Student: The target is a bacterial flavin reductase like domain-containing protein, and the binder is a nanobody.

Target sequence: MTNTELGPEALSIDERTQFRQAVSQFATGIAVVSVQAENTAEVHGMTINSFTSVSLDPPTVLISLKSGRTHGLIRNHLRFGVSVLHDEQVGLSALFSGKAPADSRPEFVVPNHSPVLRSALAWFECEVQQQVDIHDHTLFIARVTASGCVQGAPLLFFSSRYHRRQSWS

Starting nanobody: QVQLVESGGGLVQAGGSLRLSCAASGISFRINSMAWYRQDPGKQRALVARINSFGLTYYDDSVKGRFTISRDNAKNTVHLQMNSLKPEDTAVYYCNAWVGGESQHYWGQGTQVTVSS

The two are predicted to dock like this:
């Protein structure tokens, strides 16, 4: 299990662990990316911490998504919703990370065209402007067509753990 | 009154080409995307290609490289250039316009495409 087996473009296990640890020191919020399935009212979503504001004028955001159902629906529809989670929504983060907590029932609304979580701290409706495929991820650069927020405290992610603002020491 | 009018369907031999056209009228809001769907009997409509207001496109894998979607925003028209047609492409093709400000999809009447072997 030496570096000679991985080729020049692959990281060793130690290098991947060090990278993950280093990235985890960049504190982020948590968001859910969501899109409605074709020909149904069903909504699919994926938890991310890769949300970035790119431009104010015109309002533009970027997300990075791994291949999967939500990713594929965004490629088909070329639009999506983003919901920034508040500190009481760790259950929703777990649900859309593929960890199915008991009795989690997300409630989506569609302000104009894309589903967002009803109780989100902030939400964005997005139309894809450009996409860049990178290995098993796609960067979606999108125009924000509508957005909103409420007062509240965010769900924080740091050192691979969830935090609330008040528990931050 | 909103209308989407398709044209360009018909019968063609395998390996041939057709160009579908669709014009949208009576829409008072910006059309965010236009698309072509196709439908086999007894099945739900399936997306073939989509183009949004920025010109970004999506193609179903079965048509990628053979079909090209384009739009003229000034005329609210969308086209589907279908090359290297196969019998499996036989279907009713529907034009779709999606208007985000209304959260509304509008549909054309459909045009038959038949590809003979």
């Amino acid at each position: 299990m030496t570096n000679t087996e991985l080729g020049p473009e692959a990281l060793s296990i130690d290098e991947r662990t060090q990278f993950r640890q280093a990235v985890s020191q960049f504190a982020t919020g948590i968001a859910v990316v969501s899109v409605q399935a074709e020909n149904t009212a069903e909504v699919h979503g994926m938890t991310i911490n890769s949300f970035t504001s790119v431009s104010l004028d015109p309002p533009t955001v970027l997300i990075s998504l791994k291949s999967g159902r939500t990713h594929g629906l965004i490629r088909n529809h070329l639009r999506f919703g983003v919901s920034v989670l508040h500190d009481e929504q760790v259950g929703l983060s777990a649900l859309f990370s593929g960890k199915a907590p008991a009795d989690s029932r997300p409630e989506f609304v569609v302000p104009n065209h894309s589903p967002v979580l009803r109780s989100a701290l902030a939400w964005f409706e997005c139309e894809v402007q450009q996409q860049v495929d990178i290995h098993d991820h796609t960067l979606f650069i999108a125009r924000v067509t509508a957005s909103g927020c409420v007062q509240g405290a965010p769900l924080l992610f740091f050192s691979s753990r969830y935090h609330r603002r008040q528990s931050w020491s | 009154q909103v209308q989407l009018v398709e044209s360009g369907g018909g019968l063609v031999q395998a390996g041939g080409s057709l160009r579908l056209s669709c014009a949208a009228s009576g829409i008072s809001f910006r059309i965010n995307s236009m698309a072509w769907y196709r439908q086999d009997p007894g099945k739900q409509r399936a997306l073939v290609a989509r183009i949004n207001s920025f010109g970004l496109t999506y193609y179903d894998d079965s048509v990628k490289g053979r079909f090209t979607i384009s739009r003229d925003n000034a005329k609210n028209t969308v086209h589907l250039q279908m090359n290297s047609l196969k019998p499996e492409d036989t279907a009713v093709y529907y034009c779709n316009a999606w208007v985000g400000g209304e959260s509304q999809h509008y549909w054309g009447q459909g045009t038959q495409v038949t590809v003979s072997s």

How does the starting design sit?

Tutor: All structures and effects described here are computed by a predictive model, not measured. Numbering is sequential along each chain, with no antibody scheme.

CDR2 makes many of the contacts. Its R50 and Y58 reach the target's helix at N76, while N52, S53, F54 and L56 lie over the target's L78 and strand residues E127, V128, Q129, Q131 and R143. In CDR1, R30 and N32 meet the target's E127. In CDR3, W98 rests against the target's R79 and H113, and S103 reaches its N112. Framework residues touch the target's E38, N39 and N76.

Student: Take N52P with F54M. The binder's N52 touches the target's L78 and hydrogen-bonds to the V128 backbone, and F54 lies against E127, Q129 and R143. How does this mutant fare?

Tutor: It ranks far worse than the start, and the model cannot place it reliably. Proline cannot donate a hydrogen bond and methionine has no flat ring, so either swap could be responsible.

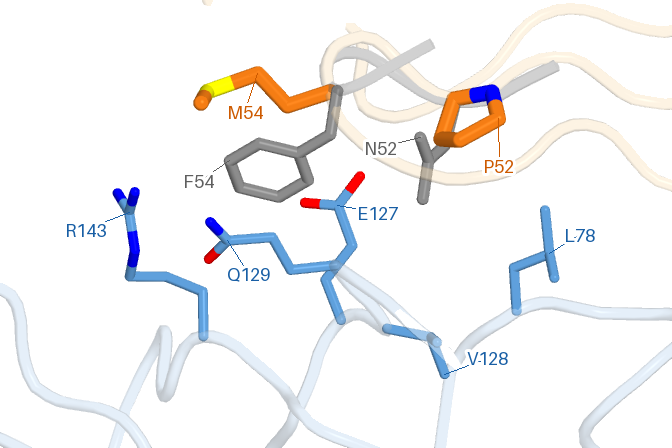
N52P and F54M laid onto the earlier pose near the target's L78, E127, V128, Q129 and R143, with old side chains gray, new ones orange and target residues blue. Throughout, dashed lines are the polar contacts of just the one model drawn; the text counts only contacts that most of the models share.

Student: What about F54N alone, replacing the ring that covers the target's E127, Q129 and R143?

Tutor: Predicted affinity falls sharply, and no dependable pose emerges. Those target residues have polar tips but carbon-rich stems, which probably suit a broad ring better than a small amide.

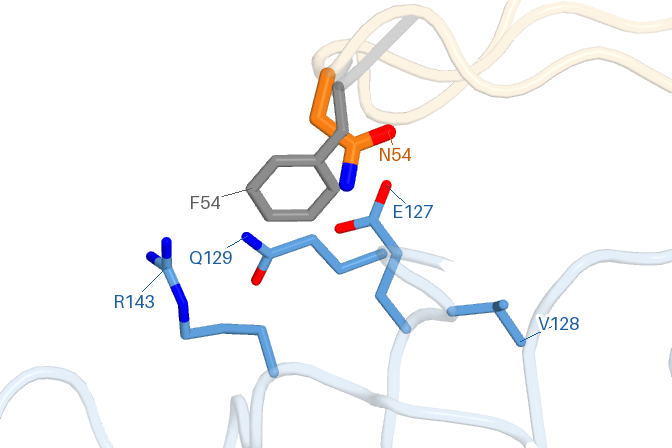
F54N laid onto the earlier pose, beside the target's E127, V128, Q129 and R143.

Student: In CDR3, consider G101R with S103G. G101 has no steady partner, and S103 hydrogen-bonds to the backbone of the target's N112.

Tutor: Predicted binding is improved, and this becomes the best design so far. R101 rests against the target's N112, and G103 bonds to that residue backbone to backbone. The added contact or glycine's flexibility may help, but the pair does not tell us which.

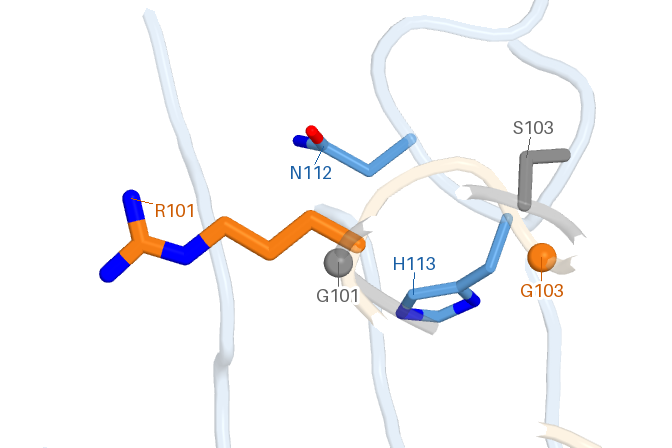
G101R and S103G beside the target's N112 and H113.

Student: On that design, what do R50Q and F54Y do? R50 bonds to the target's N76 backbone and touches H77 and L78, close to the like-charged R79. F54 covers its usual patch.

Tutor: They are predicted to weaken binding greatly, leaving the placement uncertain. Glutamine removes the like charge but also shortens the side chain, while tyrosine adds a hydroxyl to the ring. Their effects cannot be separated.

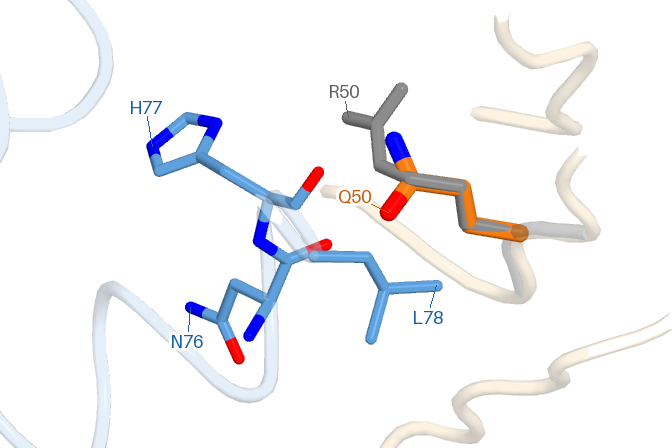
R50Q laid onto the earlier pose, near the target's N76, H77 and L78.

Student: And F54A, trimming the ring that lies on the target's E127, Q129 and R143 to a methyl group?

Tutor: Predicted binding is reduced. A54 still touches the target's Q129 but no longer reaches E127 or R143, so lost coverage is the likely cost.

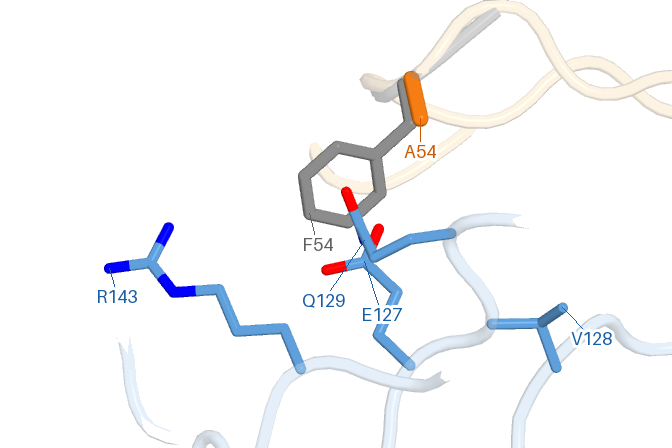
F54A with the target's E127, V128, Q129 and R143.

Student: W98F changes the CDR3 ring that leans on the target's R79 and H113. What follows?

Tutor: Predicted affinity rises, and F98 joins R101 and G103 in the best design so far. It touches the same target residues, so the contacts do not explain the gain. Aromatic faces generally suit arginine and histidine, and the smaller ring may simply fit more easily.

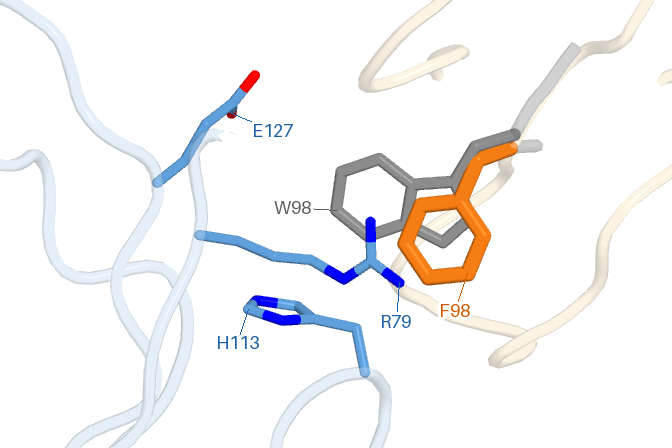
W98F with the target's R79, H113 and E127.

Student: How about Y58G with G103P? The binder's Y58 lies against the target's N76, and G103 now only grazes N112.

Tutor: This mutant ranks far worse and has no trustworthy pose. One swap strips a ring from the target's helix, and the other stiffens CDR3 and removes a backbone NH. Either could plausibly do the damage.

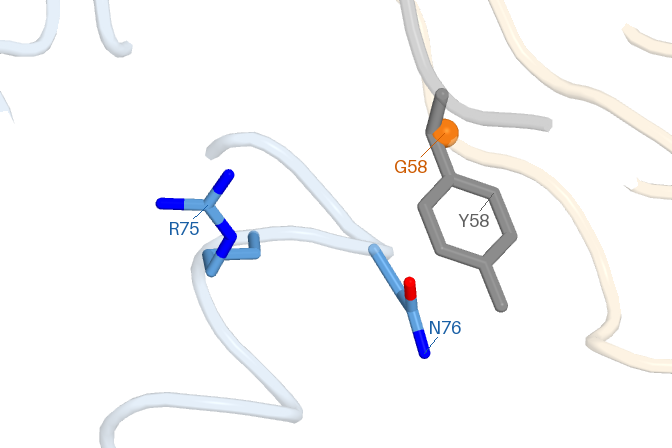
Y58G beside the target's R75 and N76.

Student: What if those positions take Y58V and G103A, again starting from the contact with the target's N76 and the light touch on N112?

Tutor: The pair is predicted to impair binding. V58 touches the target's N76 and L78, and A103 makes a backbone bond with N112. The binder's S53 gains a backbone bond to the target's E127, while the binder's L56 shifts from Q131 to Q129. These contacts offer no clear reason for the decline.

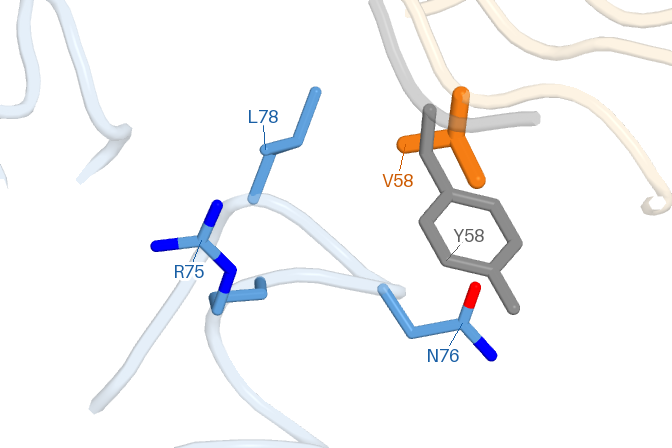
Y58V with the target's R75, N76 and L78.

Student: What does G103Y do alone, where glycine just brushes the target's N112?

Tutor: Predicted binding is reduced. Y103 hydrogen-bonds to the target's Q36 and touches V110 and H113, so more contacts need not mean a better design. Perhaps the loop prefers a shape that glycine permits.

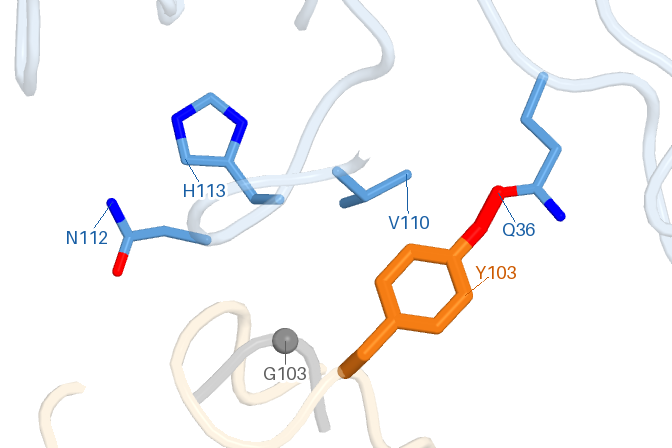
G103Y among the target's Q36, V110, N112 and H113.

Student: And F54S? In the best design so far, that ring touches the target's V128 as well as E127, Q129 and R143.

Tutor: It ranks worse. S54 only skims the target's V128 and Q129, and like alanine it probably leaves too much of the strand surface uncovered.

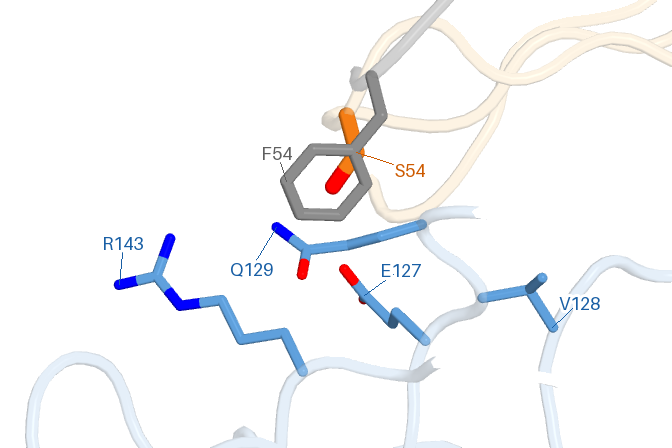
F54S with the target's E127, V128, Q129 and R143.

Student: Consider G100F with E102H. In CDR3, G100 lightly touches the target's N112 and H113, and E102 grazes N112.

Tutor: Together they are predicted to strengthen binding, and both enter the best design so far. F100 settles against the target's R79, H113, E127 and T145, while H102 still only grazes N112. The binder's N52 and S53 gain contacts with the target's E127, although R30 loses its salt bridge there and Y37 its bond to the target's E38. A ring filling vacant space is an appealing explanation, but removing the charge at 102 may also contribute.

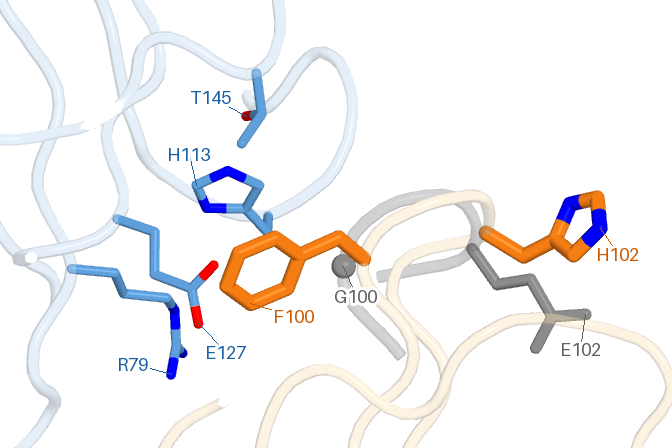
G100F and E102H with the target's R79, H113, E127 and T145.

Student: What happens with F98Q and F100Q? Both rings touch the target's R79 and H113, and F100 also reaches E127 and T145.

Tutor: Predicted affinity drops steeply. Q98 touches and hydrogen-bonds to the target's R79, and Q100 keeps only T145. The binder's R50 is also no longer near R79. Neither glutamine contacts the target's H113, which suggests that a hydrogen bond is a poor trade for the two rings.

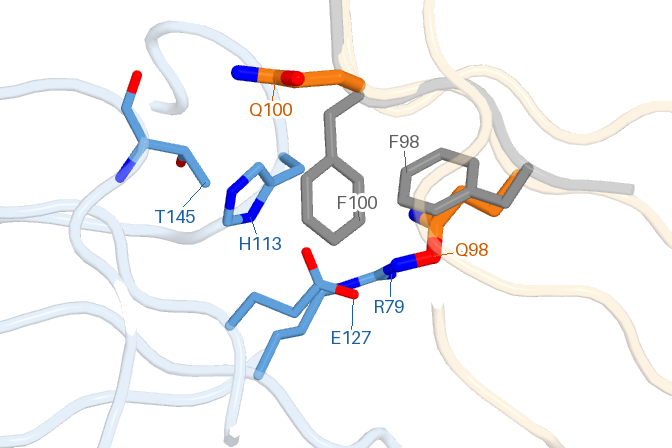
F98Q and F100Q with the target's R79, H113, E127 and T145.

Student: In CDR2, take S53R with L56F. S53 bonds to the target's E127 through both backbone and side chain, and L56 nestles against L78, V128 and Q131.

Tutor: Predicted binding is greatly reduced, and the model finds no convincing placement. Arginine might seem a natural partner for glutamate, but both swaps add bulk where the fit may already be close. Neither can be singled out.

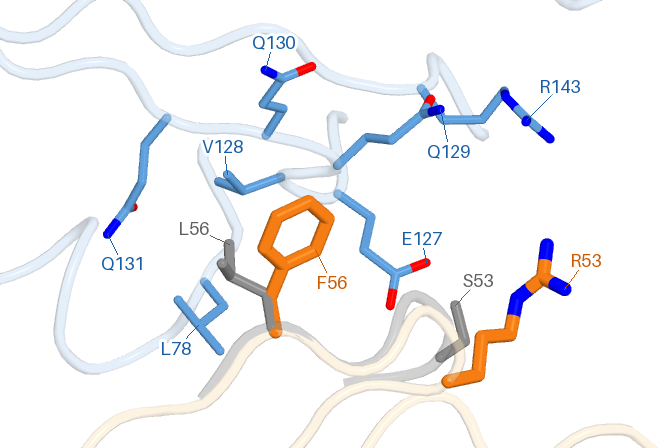
S53R and L56F laid onto the earlier pose, near the target's L78, E127, V128, Q129, Q131 and R143.

Student: How does F54Y fare with G103T? F54 covers the target's E127, Q129 and R143, and G103 has a backbone bond with N112.

Tutor: Far worse in the ranking. Y54 keeps the target's E127 and Q129 but loses R143, and T103 only skims V110, N112 and H113. The binder's N52 loses its contact with the target's E127, S53 loses its backbone bond there, and R50 is no longer close to the target's R79. The hydroxyl may unsettle CDR2, or threonine may distort CDR3.

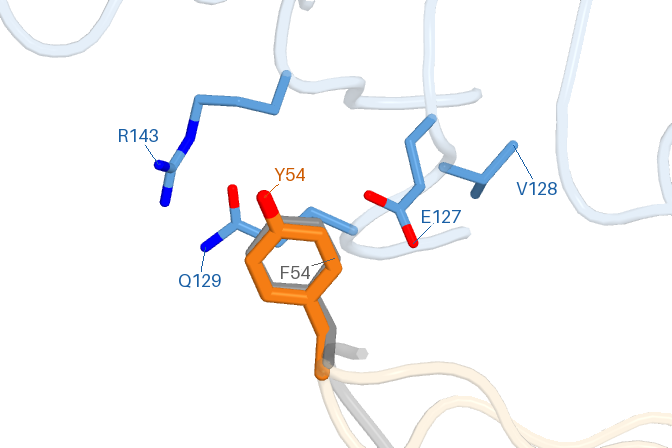
F54Y with the target's E127, V128, Q129 and R143.

Student: What about N32L in CDR1, where asparagine now makes only faint contact with the target's E127?

Tutor: It is predicted to weaken binding. L32 reaches the target's H113, and the binder's Y37 regains its bond to the target's E38, so the contacts leave the loss unexplained. A polar group may suit the neighborhood of that glutamate better.

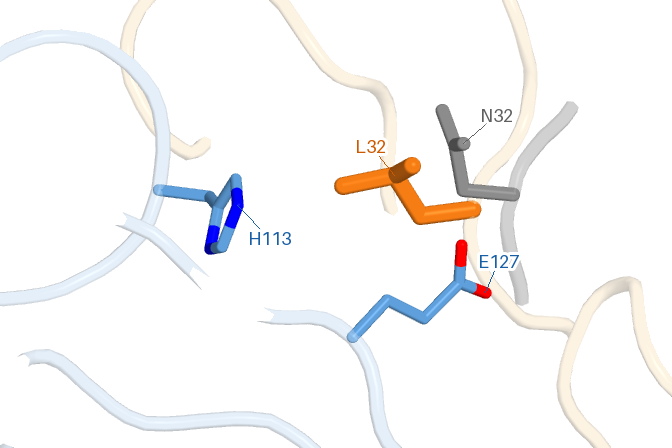
N32L with the target's H113 and E127.

Student: And F54V, putting a branched side chain in place of the ring on the target's E127, Q129 and R143?

Tutor: Predicted affinity falls a long way, with no reliable pose. Hydrophobicity alone seems insufficient. Nor does size explain everything, since the smaller alanine and serine cost less on earlier designs.

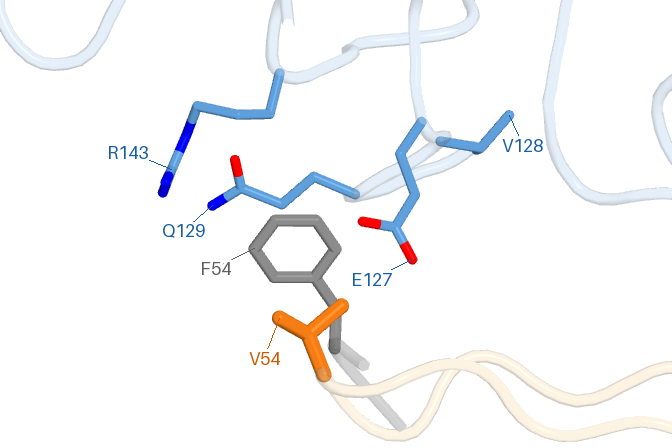
F54V laid onto the earlier pose, beside the target's E127, V128, Q129 and R143.

Student: Take F54L with F100I. F54 sits on that same patch, and F100 on the target's R79, H113, E127 and T145.

Tutor: This mutant is predicted to impair binding severely, and its position on the target is uncertain. Both side chains stay hydrophobic but lose their flat faces. That fits a preference for rings, without showing which loss matters more.

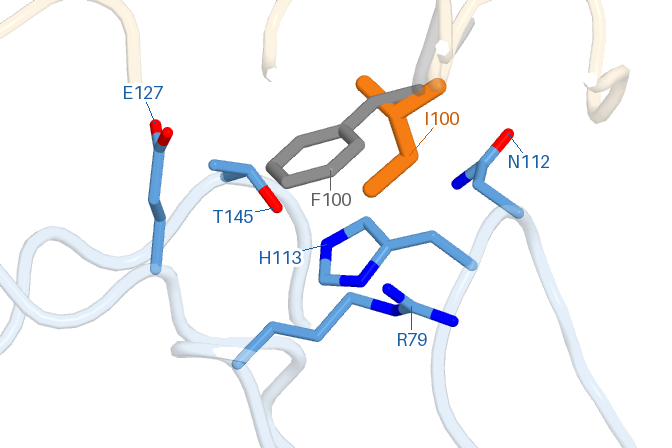
F100I laid onto the earlier pose, near the target's R79, N112, H113, E127 and T145.

Student: What does N32M do to the asparagine that brushes the target's E127?

Tutor: It ranks worse. M32 finds no steady partner, the binder's N52 loses contact with the target's E127, and G103 loses its backbone bond with the target's N112. As with leucine, a larger nonpolar side chain seems ill suited here.

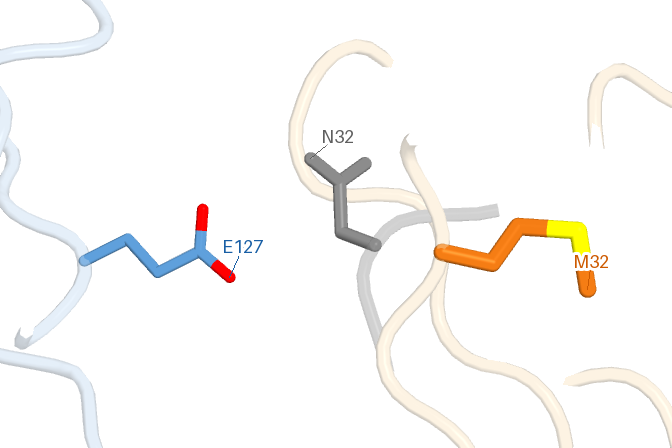
N32M beside the target's E127.

Student: Which design comes out best overall?

Tutor: The one carrying W98F, G100F, G101R, E102H and S103G, all in CDR3. It ranks far better than the start, and its interface is predicted with confidence.

Final nanobody: QVQLVESGGGLVQAGGSLRLSCAASGISFRINSMAWYRQDPGKQRALVARINSFGLTYYDDSVKGRFTISRDNAKNTVHLQMNSLKPEDTAVYYCNAFVFRHGQHYWGQGTQVTVSS

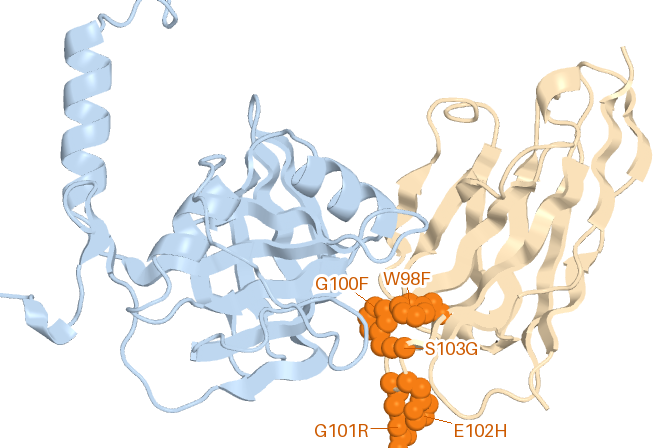
The whole final complex, with the target pale blue, the binder pale orange and side chains that differ from the start as orange spheres.

Student: So what does this target want from a binder?

Tutor: The predictions favor phenylalanine at binder position 54, across the target's E127, Q129 and R143. They also favor F98 and F100 against the target's R79 and H113, with F100 extending to E127 and T145. Glycine at 103 lets the backbone meet the target's N112. R101 and H102 come along in favorable pairs, but their own contributions are unknown.

The rest of CDR2 supports this arrangement. R50 and Y58 lie on the target's helix around N76, the small polar N52 and S53 bond to its V128 and E127, and L56 covers its L78, V128 and Q131. These positions change only in paired swaps, so their individual needs are less certain.

The predictions argue against small, polar or aliphatic replacements at 54, trading both CDR3 rings for amides, a bulky ring at 103, and larger nonpolar side chains at 32. Overall, they favor flat nonpolar rings laid over the target's long polar side chains, with compact residues placing the hydrogen bonds around them.